# A minibinder for a Sphingopyxis HTH crp-type domain-containing protein

Target sequence: MNVVVRCIWDHREDDMSSDVTRLSQWMDHHRTRMELGPLSILIRKLLSHSLLSTDDQQAIAALPHKLRRLQPGESILREGDQAEICPVLLSGFAYRQKVASDGGRQIVALKLPGDALDLQSLYLEKADHDIRMLTTAEMALVPLAAMEQLTIKRPAVARAVLIDILVEASIGREWLLNIGRRNALARLAHLLCELHDRVSDIASEASEYFEIPLTQEQLADLLGLTPVHINRMVRQLEKMGAIGRPSRSLTILNLSELAKISKFSSAYLHRNNVSGV

Starting binder sequence: SRRERRDRLLASMAELLAELEAAGNDEAAAFLRSIIRFFADDDDIDNEFGYPDPEYIIENIRIFLGV

Structure prediction before any mutation:
């Protein structure tokens, strides 16, 4: 079972009554989300590390966009492309990959709801990697020219885009450390902690019960291990009670145990825990 | 359908374009033409996944263009 955070601009499930006072409170709570629409999740992501005025947020929300659903394995960006769109992931998961000359592949990033998938194309001419869907995914497609215009006109938006790119670079350094210095068990446990932390940041409620939508082959390609080695490490974490496999996907059962195994620290994610709720 | 919503949106944008041209707002008109191409060139037109209401999109386009 996958833990999927579906991002819509109105996901309040509470029963609305005809009580004027209750309706007023509901409208105040949802006003920003309703006014900001599908791109509200991107705005929330940027607010987790940057300051944006109400006017800046409204300008981001008003970016022209189309909605699209993609299936697992579909590509939205291929190495060599000159991108004309900047996709924003609304639900589901995606990944960046690179393929070596011998055909071997490395997954170099995971993208979550709230992420703009290709901010680098604002500044770089050609894509240097592929972006593919890990799951069924829903996204907002924004014209790259419109995003560029916004960064030119609004310095706070340009700064937020830069910081978002820098945070991804920090995650990339941590993944390099993971592959280069952590043993296989710690490597897997660290990834699971990171994904839980990042998903919890965009979810309305954090939970120790969390399903990872990655196959053993995808984990192998991400962690620089063989599928046989991943399977062995998964069974070891299962035996310890830290994860389960009620389906073909991994489920986190004991986050604290995973954190102990990996000595996980979230500092490299650069989140503002005070304003991110 | 997605095609019907796109066609309504394109019609609304054509009206907005005429308005901007009549007002002499060449910068907004040029950018709107690129937005029209973006919405007209919909490789995913047969995908029934949610296409936002055209009225919502037009309102956002006016905000984005500052008109």

All structures shown here, and all gains, losses and neutral effects, were computed rather than measured.

## The aromatic contacts and their neighbors

The first mutant was Phe38Ser, in the binder's second helix. Phe38 lay against target His65, Lys66, Ile85, Leu141 and Pro143, and its backbone hydrogen-bonded to Lys66. Computed binding went down sharply. The mutant could not be placed reliably on the target, probably because a small, polar serine left a largely nonpolar patch uncovered.

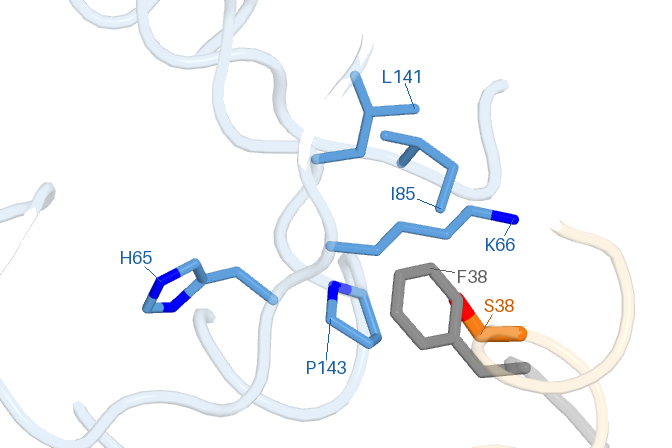
Phe38Ser near target His65, Lys66, Ile85, Leu141 and Pro143, with the old side chain gray, the new one orange and target residues blue. Each close-up shows one of several predicted models, with close polar atoms joined by dashes; a bond that most other predictions lack is treated as absent in the text.

In the binder's third helix, Phe64Leu replaced a ring that touched target Leu63, Pro64, Ala146 and Gln149. This mutant was a poorer predicted binder. Leu64 lost that packing and made a backbone hydrogen bond to target Lys153, while binder Ile35 picked up target Pro143. Leucine, though hydrophobic, apparently lacked the ring's reach and flat face.

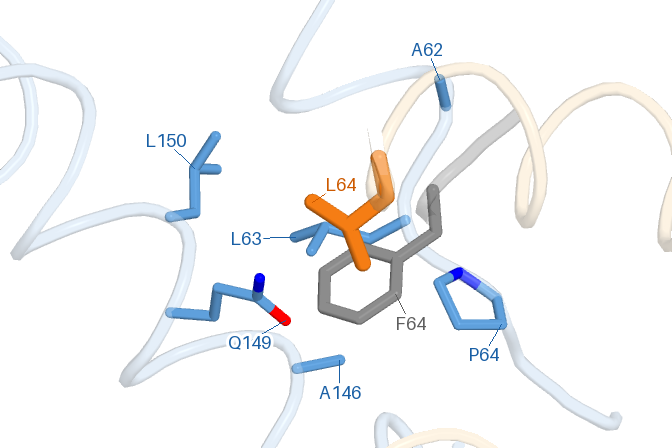
Phe64Leu with target Leu63, Pro64, Ala146, Gln149 and Leu150.

Phe49Tyr/Phe64Tyr added a hydroxyl to that same ring and to binder Phe49, a loop residue resting on target Leu67, Arg68, Arg69 and Glu138. The pair came out behind in the prediction. Tyr49 kept the old contacts. Tyr64 traded target Gln149 for Ala62 and hydrogen-bonded to the backbone of Ala146, while binder Phe31 lost target Ala145 and Ala146. The new hydroxyl may have disturbed neighboring packing, but neither change was tested alone.

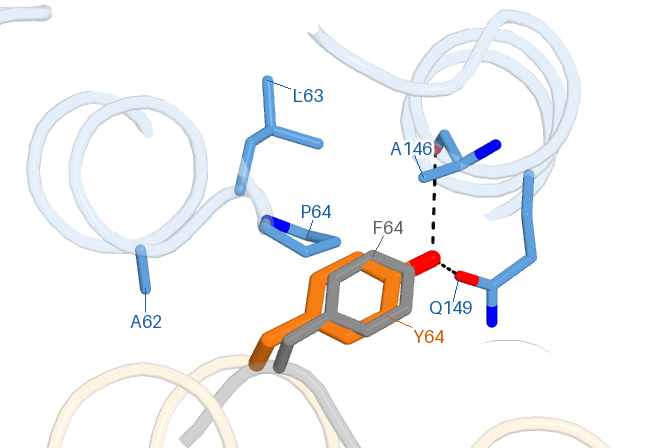
Phe64Tyr with target Ala62, Leu63, Pro64, Ala146 and Gln149.

Pro52Tyr changed a binder loop residue that sat against target Leu67. It was predicted to be very harmful. The binder shifted, and Tyr52 found no lasting partner. Proline restricts the backbone and may have held the loop in shape.

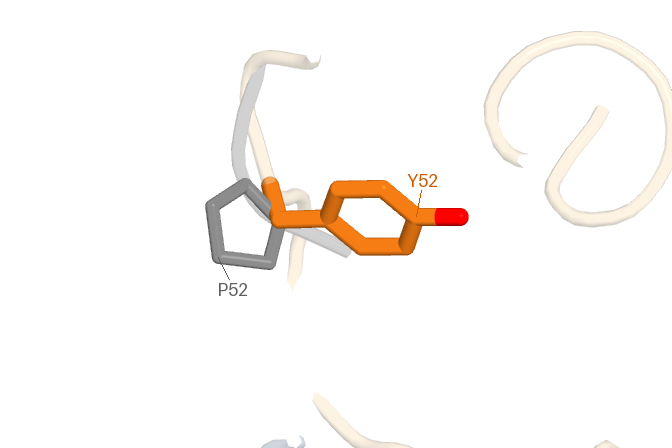
Pro52Tyr, with the old binder laid onto the new pose and no target residue near enough to draw.

Glu27Asp/Phe31Tyr altered the binder's second helix, where Glu27 grazed target Gln149 and Lys153, and Phe31 covered target Ala145, Ala146 and Gln149. The combination was predicted to diminish binding. Asp27 had no steady contact, and Tyr31 lost Ala145. Either the shorter acid or the more polar ring could have been responsible.

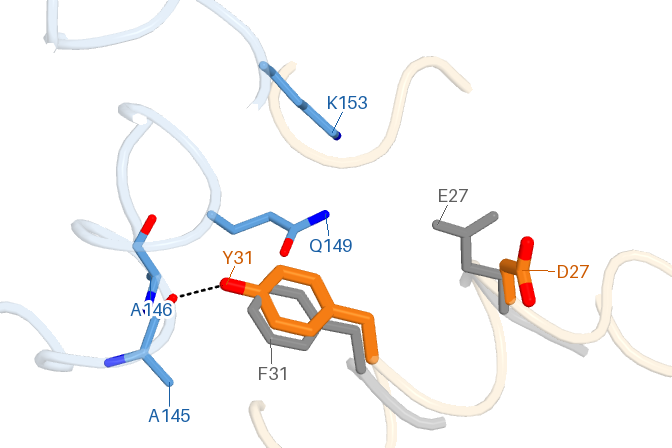
Glu27Asp/Phe31Tyr with target Ala145, Ala146, Gln149 and Lys153.

Phe49Val/Asn60Phe removed the binder ring lying along target Leu67, Arg68, Arg69 and Glu138, and put a ring in place of Asn60, which touched target Ala62. The result was a much poorer predicted binder. In a shifted pose, Val49 only brushed Arg69 and Glu138. Phe60 covered target Ala62, Leu63 and Pro64, but binder Ile63 and Phe64 lost their hold on those residues. The new ring may have displaced its neighbors, although its effect could not be separated from that of shrinking residue 49.

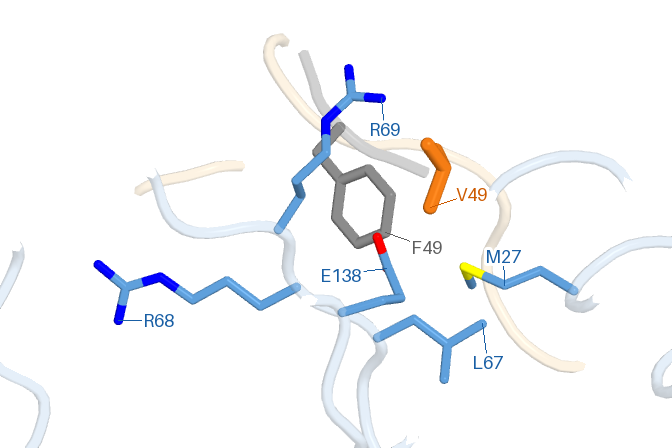
Phe49Val with target Met27, Leu67, Arg68, Arg69 and Glu138.

## The target segment from His65 to Arg68

Phe39Gln/Asp44Glu changed binder Phe39, which leaned on target His65 and Lys66, and binder Asp44, a loop residue salt-bridged to target Arg68. Computed binding went up, and this mutant became the parent sequence. The pose shifted, with Gln39 hydrogen-bonding to the His65 backbone. Glu44 kept the salt bridge and added a backbone-to-backbone hydrogen bond with target Leu67.

Elsewhere, binder Asp41 exchanged its backbone hydrogen bond to target Lys66 for a salt bridge. Binder Arg2 gained packing on target Leu67, as did binder Ile35 on target Pro143, while binder Phe31 and Phe49 lost target Ala146 and Arg68, respectively. The exposed backbone and basic side chains of this segment probably suited flexible polar partners.

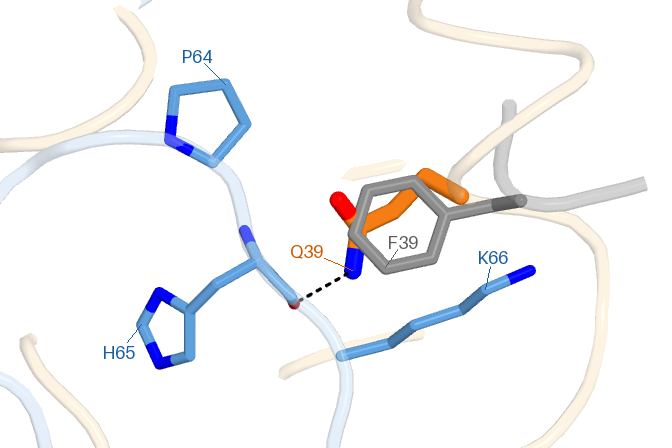
Phe39Gln with target Pro64, His65 and Lys66.

Asp41Glu/Asp42Glu lengthened binder Asp41, paired with target Lys66, and binder Asp42, which only skimmed target Arg68. This was predicted to be harmless but no improvement, so the parent stayed. Glu41 retained the salt bridge and Glu42 made no steady contact. The flexible lysine could presumably accommodate either acid.

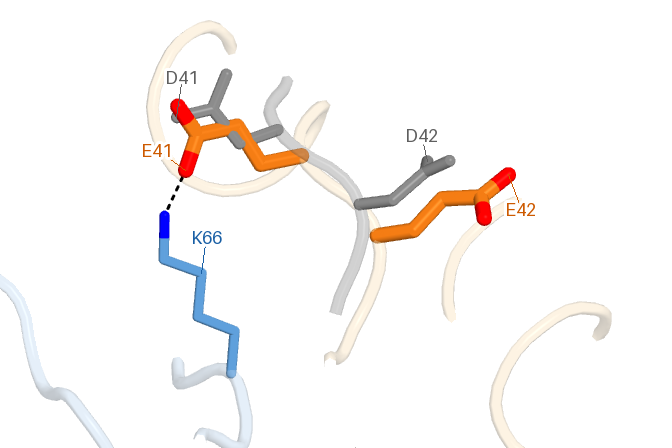
Asp41Glu/Asp42Glu with target Lys66.

Glu44Asp restored the original residue where binder Glu44 engaged the target's Leu67 backbone and Arg68 side chain. The mutant came out far behind in the prediction. Asp44 still touched Arg68, but lost both the salt bridge and the backbone hydrogen bond. The binder moved, and its Asp41 lost the salt bridge to target Lys66. With Gln39 present, glutamate's extra methylene seemed necessary to make these interactions together.

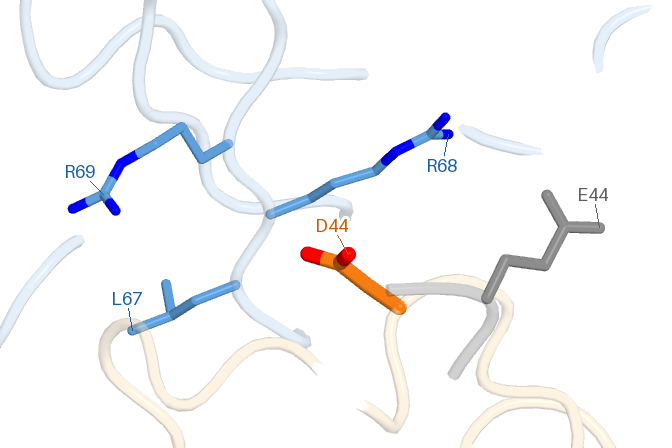
Glu44Asp with target Leu67, Arg68 and Arg69, the old binder laid onto the new pose.

## The two ends of the binder

Phe64Pro, near the binder's C-terminus, removed the ring that now rested on target Leu63, Ala146, Gln149 and Leu150. Computed binding went down steeply, and no trustworthy pose emerged. Proline lacks both a broad face and a backbone NH, so it probably sacrificed packing and distorted the helix.

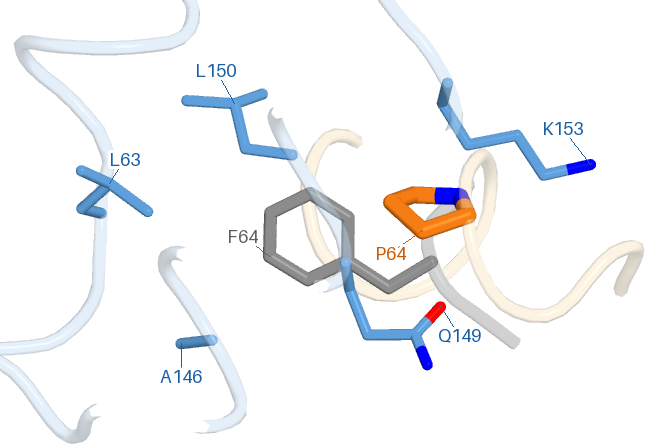
Phe64Pro with target Leu63, Ala146, Gln149, Leu150 and Lys153.

In the binder's first helix, Arg2Lys replaced a side chain lying against target Leu67. It was predicted to diminish binding greatly. Lys2 kept the charge but had no persistent contact. Arginine's longer reach and flat guanidinium group may have mattered, though the lost contact hardly explained so large an effect.

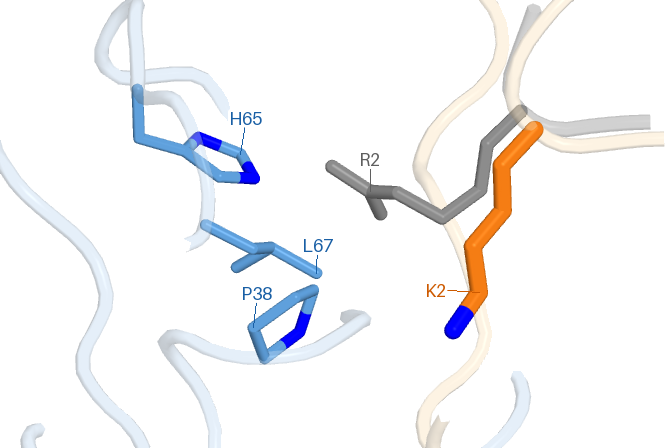
Arg2Lys with target Pro38, His65 and Leu67.

## The binder's second helix and acidic loop

Gln39Asn shortened the binder amide that hydrogen-bonded to the backbone of target His65. This change was predicted to be severely harmful, and it left the binding position uncertain. Asparagine offers the same group on a shorter arm, which probably could not reach.

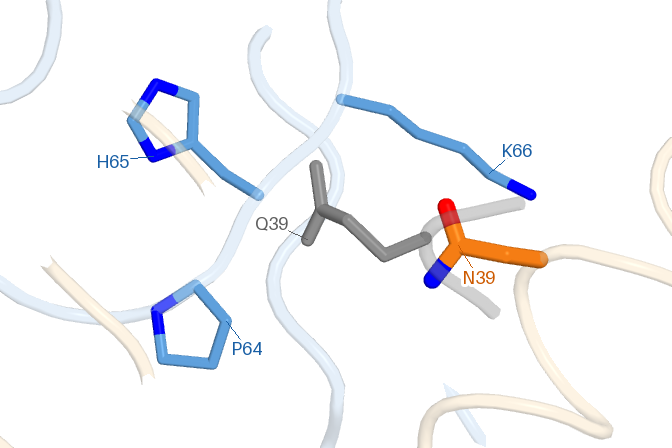
Gln39Asn with target Pro64, His65 and Lys66.

Asp43Glu lengthened a binder loop residue that touched target Lys66 and Leu67 and hydrogen-bonded to the Leu67 backbone. The mutant was a better predicted binder and became the new parent sequence. Glu43 instead lay against target Arg68 and formed a salt bridge with it. Farther along, binder Glu48 gained a salt bridge to target Arg33, and binder Phe49 reached target Ile41. The longer acid apparently let the loop settle onto additional target surface.

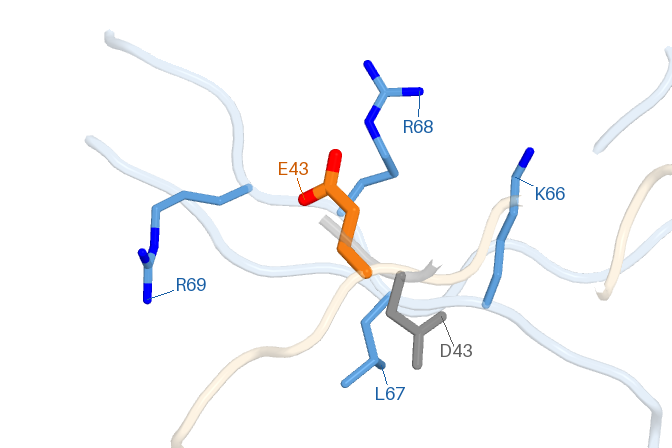
Asp43Glu with target Lys66, Leu67, Arg68 and Arg69.

Gln39Phe returned the starting ring in place of the binder amide bonded to the target's His65 backbone. It came out well behind the parent in the prediction, by a large margin. Phe39 covered target His65 and Lys66 but could not supply the hydrogen bond. As the pose shifted, binder Phe31 and Phe38 regained some earlier contacts, while binder Arg2 lost target Leu67 and binder Ile35 lost target Pro143. Together with the asparagine mutant, this suggested that the position needed both polarity and length.

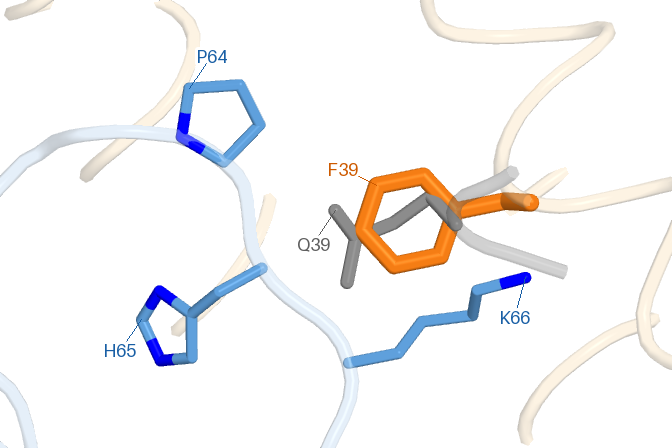
Gln39Phe with target Pro64, His65 and Lys66.

## The interface as a whole

The best design carried Phe39Gln/Asp43Glu/Asp44Glu. It was a far better predicted binder than the starting sequence, and its interface was modelled with confidence.

Final binder sequence: SRRERRDRLLASMAELLAELEAAGNDEAAAFLRSIIRFQADDEEIDNEFGYPDPEYIIENIRIFLGV

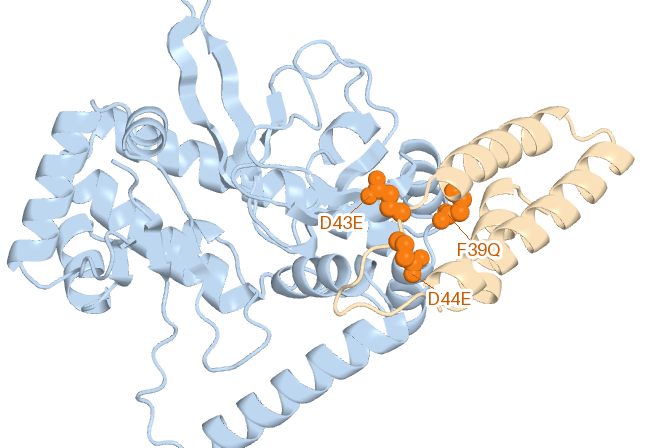
The final complex, with the target pale blue, the binder pale orange and the side chains that differ from the start as orange spheres.

The predictions favored phenylalanine at binder position 38, against the target patch around Leu141 and Pro143, and at position 64, between target Leu63 and the helix bearing Ala146 and Leu150. Binder Phe31 and Phe49 also supplied packing, the latter finally near target Pro38, Ile41 and Leu90, but these were only changed in pairs.

Along target His65 to Arg68, the predictions favored polar side chains of sufficient length: glutamine at binder position 39, either acid at 41, and glutamate at 43 and 44. Glu44 was not among the final design's main contacts, however, and its value was tested only before Glu43 arrived. Binder Arg2 and Pro52 were best kept. The changes to avoid were shrinking the anchoring rings, putting proline at position 64, and assuming that a similar but shorter side chain would do the same job.